User: The site on this target, a bacterial NAD-dependent epimerase/dehydratase family protein, includes the methionine that begins its chain.

The target sequence is MRVFLTGSTGFIGGSLATELLRSGHEVVGLTRSPAAVKPLAELGVEPVVGSLDDPVLLAREAARADAVINAADSDHHGAVVALSEALAGSGKPLLHTSVQHRGG

The starting antibody Fv is VH: QVQLQQPGAELVKPGASVKLSCKASGYTFTKHLMNWVKQRPGQGLEWIGNVALRFGLINYNEKFKNKATLTVDTSSSTAYMQLSSLTSDDSAFYYCVRIYRGNLDYWGQGTLVTVSA VL: EIVMTQAAPSVPVTPGESVSISCRSSKSLKDFFGIIQLNWFLQRPGQSPQLLIYRVSNRHSGVPDRFSGSGSETAFTLRTSRVEAEDVGVYYCMQNLQSPFTFGSGTKLELK

Here is the predicted structure of the unmutated complex.
């Protein structure tokens, strides 16, 4: 699979990326920092420099992916909406790393 | 076009070692895991392990970790598997297999290893 | 490790028939996305295996549309709707959910 991952430089995002790469999946990692490009590429992650504030970028990368993980900020309403709308009707999974307690 | 070139056969003696090669072309070798699969003649398939060429990732099936050693040479786009302390149970076809987006989508033609006194 | 079971070691067929090949896993092959990591391979006589189906039901490039896959988390079926002579060989299911990746024992499709 091709997986689009936000928060790729964080601890949780980095651990998820490593697991996916060990299974032979492709990982595209969003980062705000150009300085993260080389470290991400050395881990095997395809870096994309950008921001959760860029809904066009989020929609484009989500559309190119088979699955999306939002490991950066599940409380970023604009990003959640952009990713959800880009994947609407596709059947593609969207996961947020913040575990919400759903009462049972 | 993707190609995985393997020697057709290796004849080796019990107790020796053999190093099997898999030369890749037609894709970016360093971006993809190389997998190795064993098949005894007329029998099923066993996954041996894989190597993530640039990323320092090497994964073994526990069954093979004391038998097989996986290495790569990025300058020649060649993956290697060394099999040690050979016995008749090691007589088999050995395939190198590319993984692309999680799919074992291209298989080499295999090397037949025959362990014979 | 995940055990993959193909109960039928062989299935005899007549050209033009539809056939199904079954595979079962010892546990769910659903990953944390909810995507099922089950694949099918064909090994024709004297050849290396080739990928037919990935993620239960997706045909690999160049695979004829007479091949289809279906299934749920632990029970899977490969179907071919009009068997041709080139379809003769051994069919393997395989899981790539977790290491070690494991194959079924194979089901040989034979001409009657």
């Amino acid at each position: 699979m091709r997986v689009f991952l936000t928060g790729s430089t964080g601890f949780i995002g980095g651990s998820l990326a490593t697991e996916l790469l060990r299974s032979g999946h492709e990982v595209v990692g969003l980062t705000r920092s150009p300085a993260a490009v080389k470290p991400l590429a050395e881990l095997g992650v395809e870096p994309v420099v950008g921001s959760l504030d860029d809904p066009v970028l989020l929609a484009r990368e989500a559309a190119r992916a088979d699955a999306v993980i939002n490991a950066a900020d599940s409380d970023h309403h604009g990003a959640v909406v952009a990713l959800s709308e880009a994947l609407a009707g596709s059947g593609k999974p969207l996961l947020h790393t913040s575990v919400q307690h759903r009462g049972g | 076009q993707v190609q995985l070139q393997q020697p057709g056969a290796e004849l080796v003696k019990p107790g020796a070692s053999v190093k099997l090669s898999c030369k890749a072309s037609g894709y970016t070798f360093t971006k993809h895991l190389m997998n190795w699969v064993k098949q005894r003649p007329g029998q099923g398939l066993e996954w041996i392990g894989n190597v993530a060429l640039r990323f320092g990732l090497i994964n073994y099936n526990e069954k093979f970790k004391n038998k097989a050693t996986l290495t790569v040479d990025t300058s020649s786009s060649t993956a290697y598997m060394q099999l040690s302390s050979l016995t008749s149970d090691d007589s088999a076809f050995y395939y190198c297999v590319r993984i692309y987006r999680g799919n074992l989508d291209y298989w080499g033609q295999g090397t037949l290893v025959t362990v014979s006194a | 490790e995940i055990v993959m079971t193909q109960a039928a070691p062989s299935v005899p067929v007549t050209p033009g028939e539809s056939v199904s090949i079954s595979c079962r896993s010892s546990k769910s092959l659903k990953d944390f996305f909810g995507i099922i990591q089950l694949n099918w391979f064909l090994q024709r006589p004297g050849q290396s295996p080739q990928l037919l189906i990935y993620r239960v039901s997706n045909r690999h490039s160049g695979v004829p549309d007479r091949f289809s896959g279906s299934g749920s988390e632990t029970a899977f079926t490969l179907r071919t709707s009009r068997v041709e002579a080139e379809d003769v060989g051994v069919y393997y299911c395989m899981q790539n959910l977790q290491s070690p990746f494991t194959f079924g024992s194979g089901t040989k499709l034979e001409l009657k």

What surrounds that methionine?

Reply: Target M1 lies against VL F33, VL I35, VL R55 and VH R101. Nearby are a hydrophobic patch around I69 and L95, and a helix end and loop running from L21 to H25. Numbering is sequential along each chain, and residues without VH or VL belong to the target. Every structure here is a computational estimate, as is every gain, loss or tie in binding.

User: What does VH L57→E/G102→K do?

Reply: It is predicted to strengthen binding greatly, and this design becomes the reference, the base for further mutations. In CDR-H2, VH L57 only rests against R22, whereas glutamate adds a salt bridge. In CDR-H3, VH K102 keeps glycine's backbone hydrogen bond with G24, adds one to the S23 backbone and lies against H25. Both mutations plausibly help, though their shares are unknown.

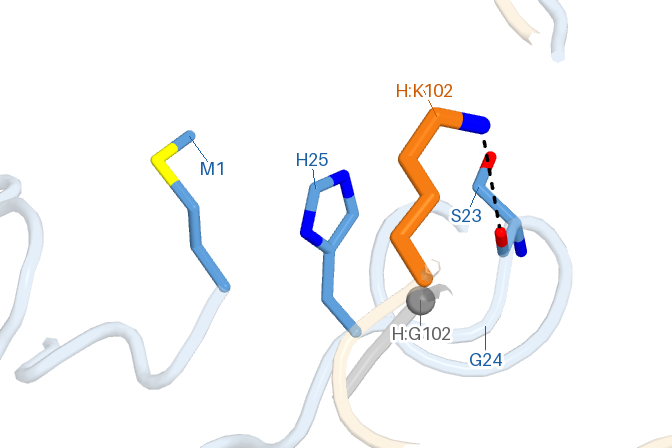
VH G102→K beside M1, S23, G24 and H25, with the old residue gray, the new orange and the target blue. Throughout, dashed lines are the polar contacts of just the one model drawn; the text counts only contacts that most of the models share.

User: Suppose VH E57→L/K102→G is combined with VL I35→Y/Q98→H?

Reply: Predicted binding is about unchanged, so the reference stays. The VH reversions give up the R22 salt bridge and the S23 bond. In CDR-L1, VL Y35 still touches M1 and P93 and gains a hydrogen bond to the D66 backbone, which may compensate. Neither residue at VL 98 makes lasting contact.

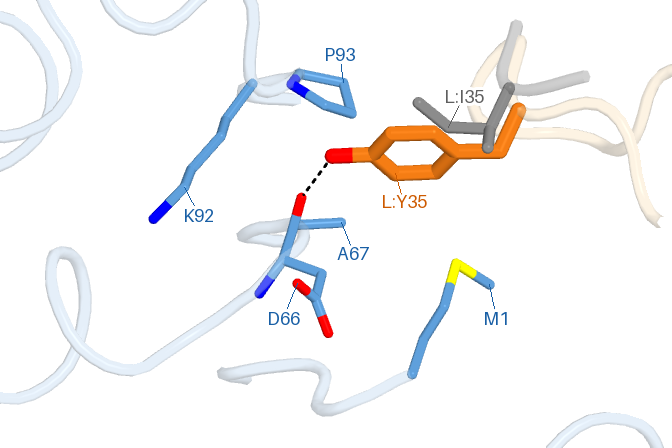
VL I35→Y with M1, D66, A67, K92 and P93.

User: How about VH L33→Y with VL L97→F?

Reply: This design is predicted to bind far worse. VH L33, in CDR-H1, only grazes L21, R22 and G24, while VL L97 has no stable target contact. Tyrosine may be too large beside the helix end, but the variant has no reliable bound structure to confirm that.

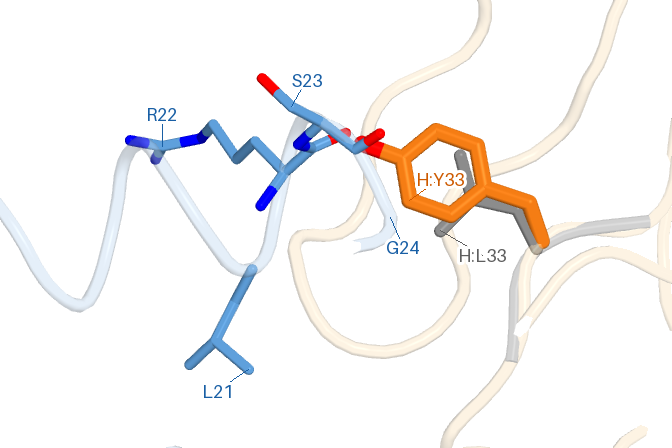
VH L33→Y overlaid on the reference pose, near L21, R22, S23 and G24.

User: And VH I99→M with VL I35→L?

Reply: The pair is predicted to strengthen binding and is carried forward. VL L35 touches M1 and P93 just as isoleucine does. VH I99 sits against G24, whereas methionine only brushes S23 and G24, and a salt bridge between VL R55 and D66 disappears. These contacts do not explain the gain.

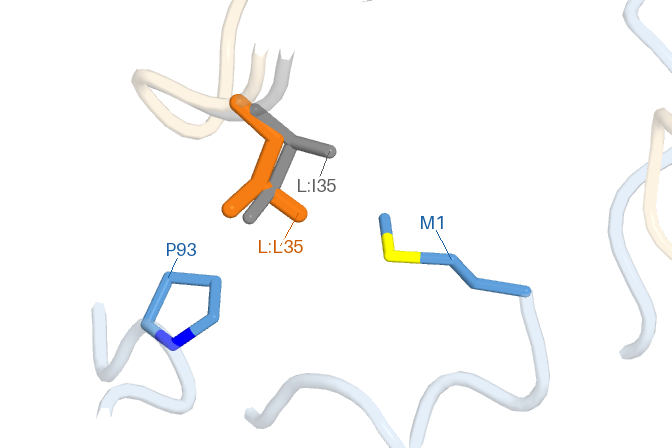
VL I35→L next to M1 and P93.

User: What follows from VH L33→Y/F55→Y with VL F33→M/R55→L?

Reply: Much weaker binding is predicted. In the reference, VH L33 skims the helix end, VH F55 covers T18, L21 and R22, and VL R55 touches M1. VL F33 nestles among M1, V3, L20, A67, I69, P93 and L95. Flexible methionine may fill that patch less well than a ring, but the new pose is uncertain and no mutation can be singled out.

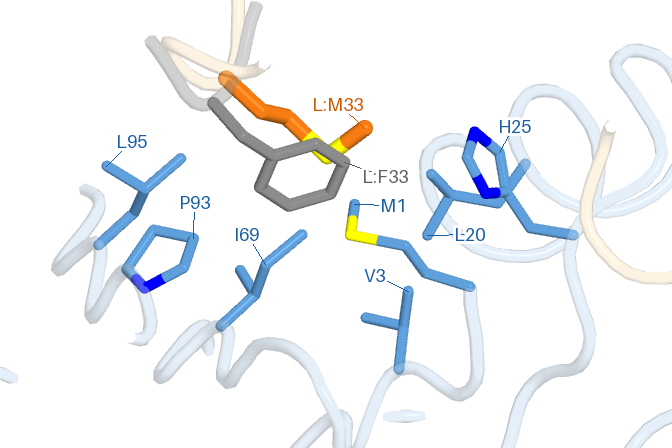
VL F33→M overlaid on the reference pose, among M1, V3, L20, I69, P93 and L95.

User: What about VH L33→N/R101→P?

Reply: It is predicted to weaken binding sharply, with no dependable pose. VH R101 forms a backbone hydrogen bond with M1 and a salt bridge with E26, despite lying near the like-charged R2. Proline has neither a backbone NH nor a charge, a likely cost. The effect of replacing the lightly touching VH L33 cannot be separated.

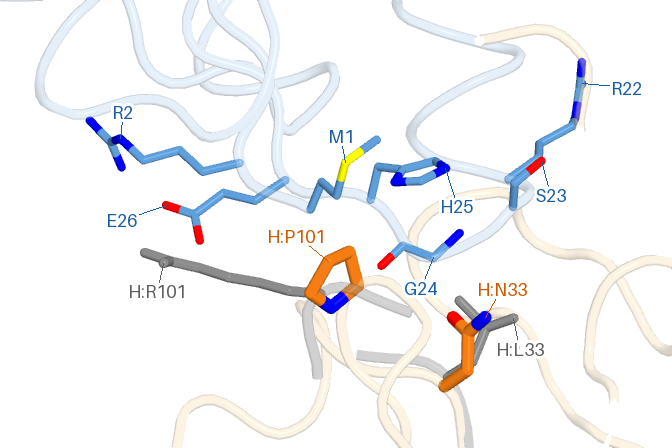
VH R101→P and VH L33→N overlaid on the reference pose, with M1, R2, R22, G24 and E26.

User: How does VH R101→L with VL F33→Y fare?

Reply: It is predicted to bind much worse, and in a different pose. VH L101 touches L21 in place of M1, R2 and E26. VL Y33 leaves the hydrophobic patch for S8, T9, G10, G14 and L43, hydrogen bonding to the S8 backbone. The original pair may help fix the antibody's orientation.

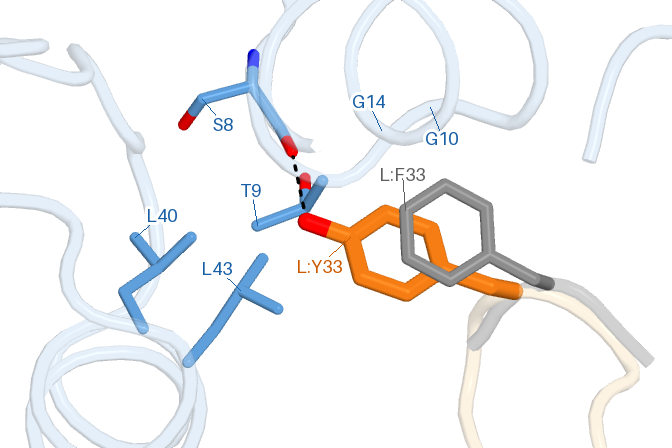
VL F33→Y near S8, T9, G10, G14 and L43, with the reference binder overlaid on the new pose.

User: What happens with VH R54→W and VL F33→V/L35→I/R55→K?

Reply: Predicted binding falls steeply. In the reference, VH R54 meets L43 and G44, while the VL residues gather around M1. Valine probably cannot reach across the patch as VL F33 does, although the variant cannot be placed reliably and the other mutations may contribute.

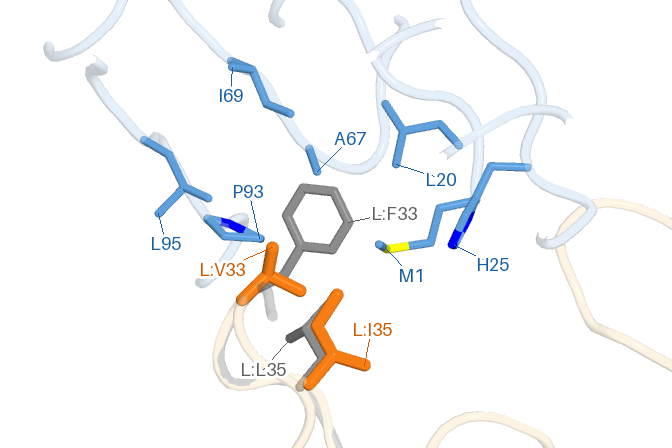
VL F33→V/L35→I overlaid on the reference pose, beside M1, L20, I69, P93 and L95.

User: And VH L33→H/A52→I with VL V56→L/L97→V?

Reply: This design is predicted to bind better and becomes the reference. Where leucine makes only glancing contact, VH H33 hydrogen bonds to the backbone of L21, R22 and G24. Helix ends expose backbone groups, which suits a compact polar ring. VH I52 also reaches R22, which alanine does not steadily touch. Neither VL position engages the target before or after, so the VH pair is the likelier cause.

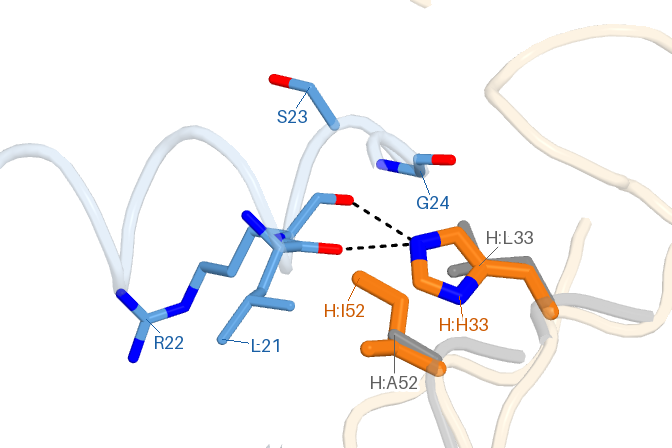
VH L33→H/A52→I with L21, R22, S23 and G24.

User: What is the effect of VH R54→M/E57→L?

Reply: These mutations are predicted to weaken binding greatly. VH M54 keeps arginine's contact with G44 and adds L21. VH L57 still lies against R22 but cannot form the salt bridge, and VH H33 loses its bond to the R22 backbone. This suggests that polar contacts at R22 matter, though VH R54→M may share the cost.

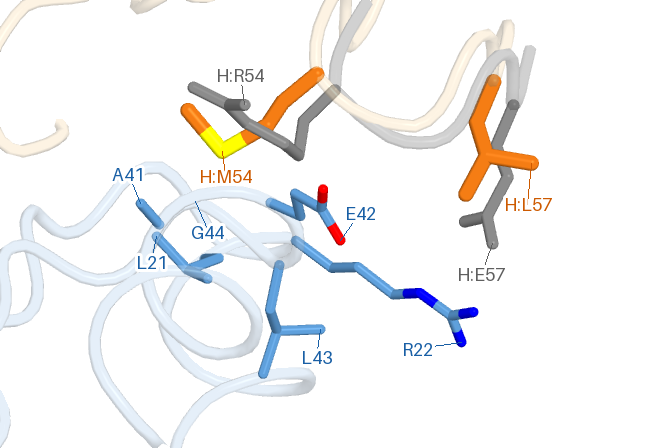
VH R54→M/E57→L near L21, R22, E42, L43 and G44.

User: What about VH Y100→G/R101→N/K102→T with VL L35→F?

Reply: Far worse binding is predicted, and the pose is unresolved. VH Y100 hardly meets E26, but VH R101 and VH K102 hold M1, E26 and the stretch from S23 to H25. Shorter neutral side chains would forfeit the salt bridge and some reach, and glycine may loosen the loop. How VL F35 would fit against M1 and P93 is unknown.

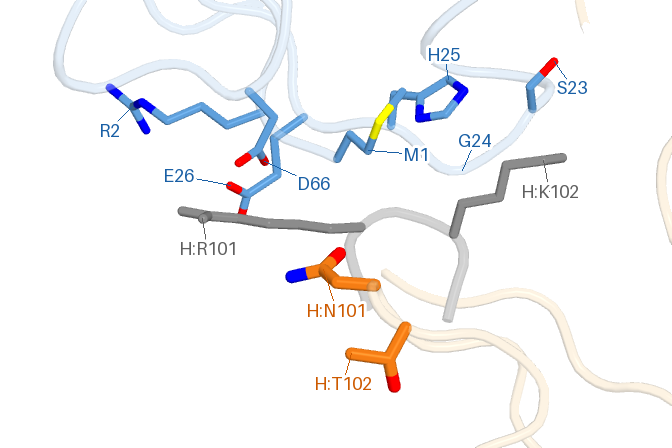
VH R101→N/K102→T with M1, R2, S23, G24, H25 and E26.

User: How does VH K102→T with VL F33→I compare?

Reply: It is predicted to bind much worse. VH T102 retains the G24 bond and H25 contact but drops the S23 bond. VL I33 keeps M1, P93 and L95 while losing V3, L20, A67 and I69. Hydrophobic character alone seems insufficient to fill this patch.

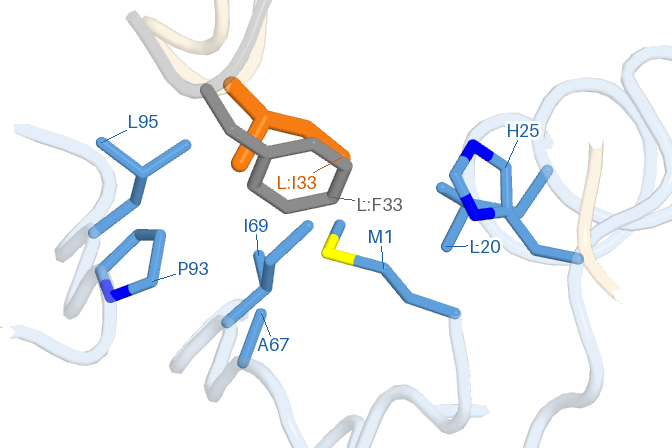
VL F33→I among M1, L20, A67, I69, P93 and L95.

User: And VL F33→Y/R55→D?

Reply: The pair is predicted to weaken binding substantially. Here VL Y33 stays in the patch but loses V3, A67 and P93, perhaps because its hydroxyl suits the nonpolar surroundings poorly. The short VL D55 scarcely reaches M1, which arginine lies against, and VH K102 loses its S23 bond.

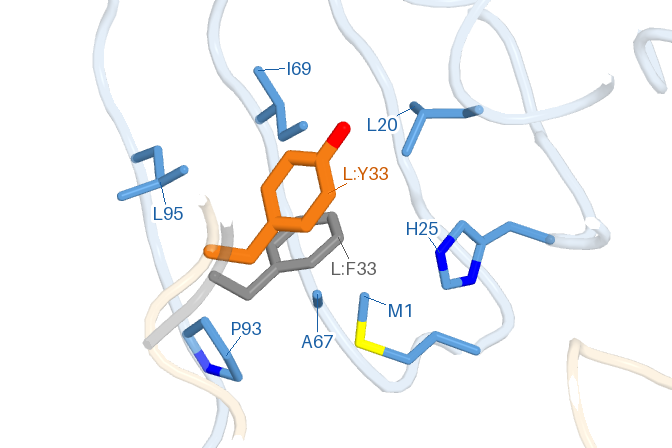
VL F33→Y among M1, L20, A67, I69, P93 and L95.

User: What does VH I52→V/F55→H/Y100→D/K102→R give?

Reply: A large predicted loss of binding, without a trustworthy pose. Valine and histidine may thin the cover that VH I52 gives R22 and VH F55 gives T18, L21, R22 and L43. VH D100 could repel nearby E26, and VH R102 may not reproduce lysine's fit at S23 and H25.

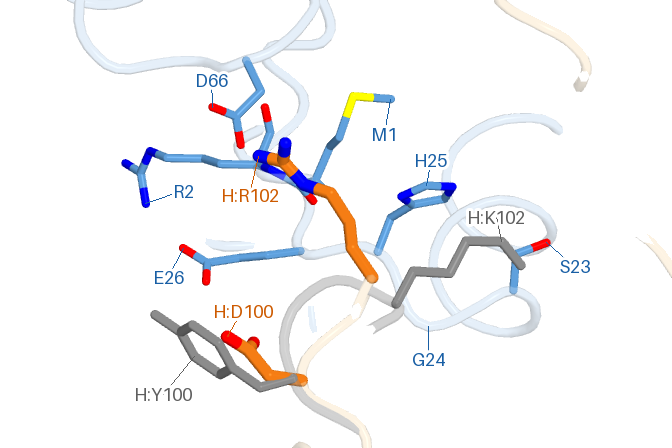
VH Y100→D/K102→R overlaid on the reference pose, near R2, S23, G24, H25 and E26.

User: How about VH H33→F/K102→G?

Reply: That design is predicted to bind far worse. VH F33 rests on R22, S23 and G24 but cannot make histidine's hydrogen bonds. VH G102 keeps only the backbone bond with G24, losing S23 and H25. Both mutations remove polar partners from the same stretch of backbone, which probably explains the decline.

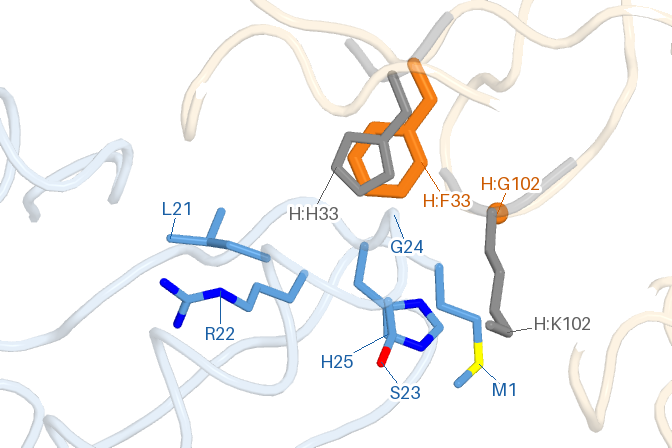
VH H33→F/K102→G with L21, R22, S23, G24 and H25.

User: What happens with VH H33→L/I52→Y/K102→M and VL F33→W?

Reply: They are predicted to weaken binding severely. VH L33 and VH M102 lack the side-chain donors that bond to the helix end. VH Y52 might crowd R22, and VL W33 might overfill the hydrophobic patch. With no settled pose, these reasons remain inferences.

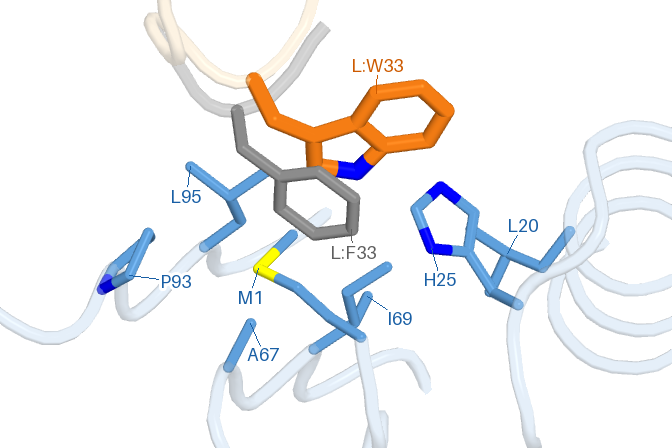
VL F33→W overlaid on the reference pose, among M1, L20, A67, I69, P93 and L95.

User: Which design comes out best overall?

Reply: The one carrying VH L33→H/A52→I/L57→E/I99→M/G102→K and VL I35→L/V56→L/L97→V. It is predicted to bind far better than the start, with a confidently modelled interface.

Its sequence is VH: QVQLQQPGAELVKPGASVKLSCKASGYTFTKHHMNWVKQRPGQGLEWIGNVILRFGEINYNEKFKNKATLTVDTSSSTAYMQLSSLTSDDSAFYYCVRMYRKNLDYWGQGTLVTVSA VL: EIVMTQAAPSVPVTPGESVSISCRSSKSLKDFFGLIQLNWFLQRPGQSPQLLIYRLSNRHSGVPDRFSGSGSETAFTLRTSRVEAEDVGVYYCMQNVQSPFTFGSGTKLELK

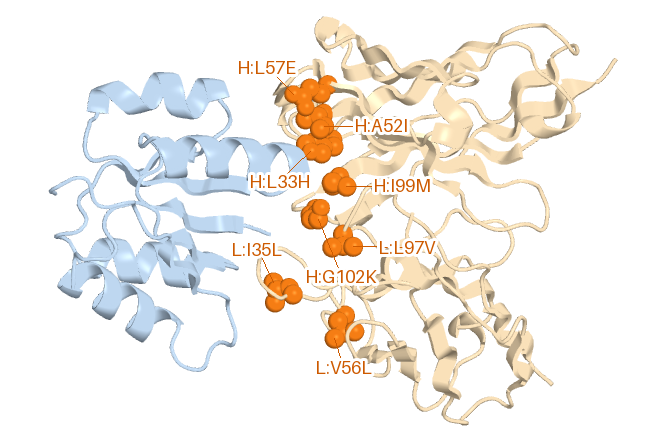
The whole final complex, with the target pale blue, the binder pale orange and side chains that differ from the start as orange spheres.

User: What does this target want from a binder?

Reply: The predictions favor polar partners at the helix end: histidine at VH 33 and lysine at VH 102 for the exposed backbone, and glutamate at VH 57 for R22, with hydrophobic VH I52 and VH F55 alongside. They also favor VH R101, which pairs with the M1 backbone and the charge of E26. The nonpolar patch appears best served by phenylalanine at VL 33, with VL F32 on L95 and VL L35 and VL R55 around M1.

They disfavor designs with smaller, larger or more polar replacements for VL F33, phenylalanine or tyrosine at VH 33, or neutral residues at VH 101. Giving up VH E57 or VH K102 also looks costly unless contacts elsewhere compensate. Because every design changes several residues together, these preferences are inferred from combinations.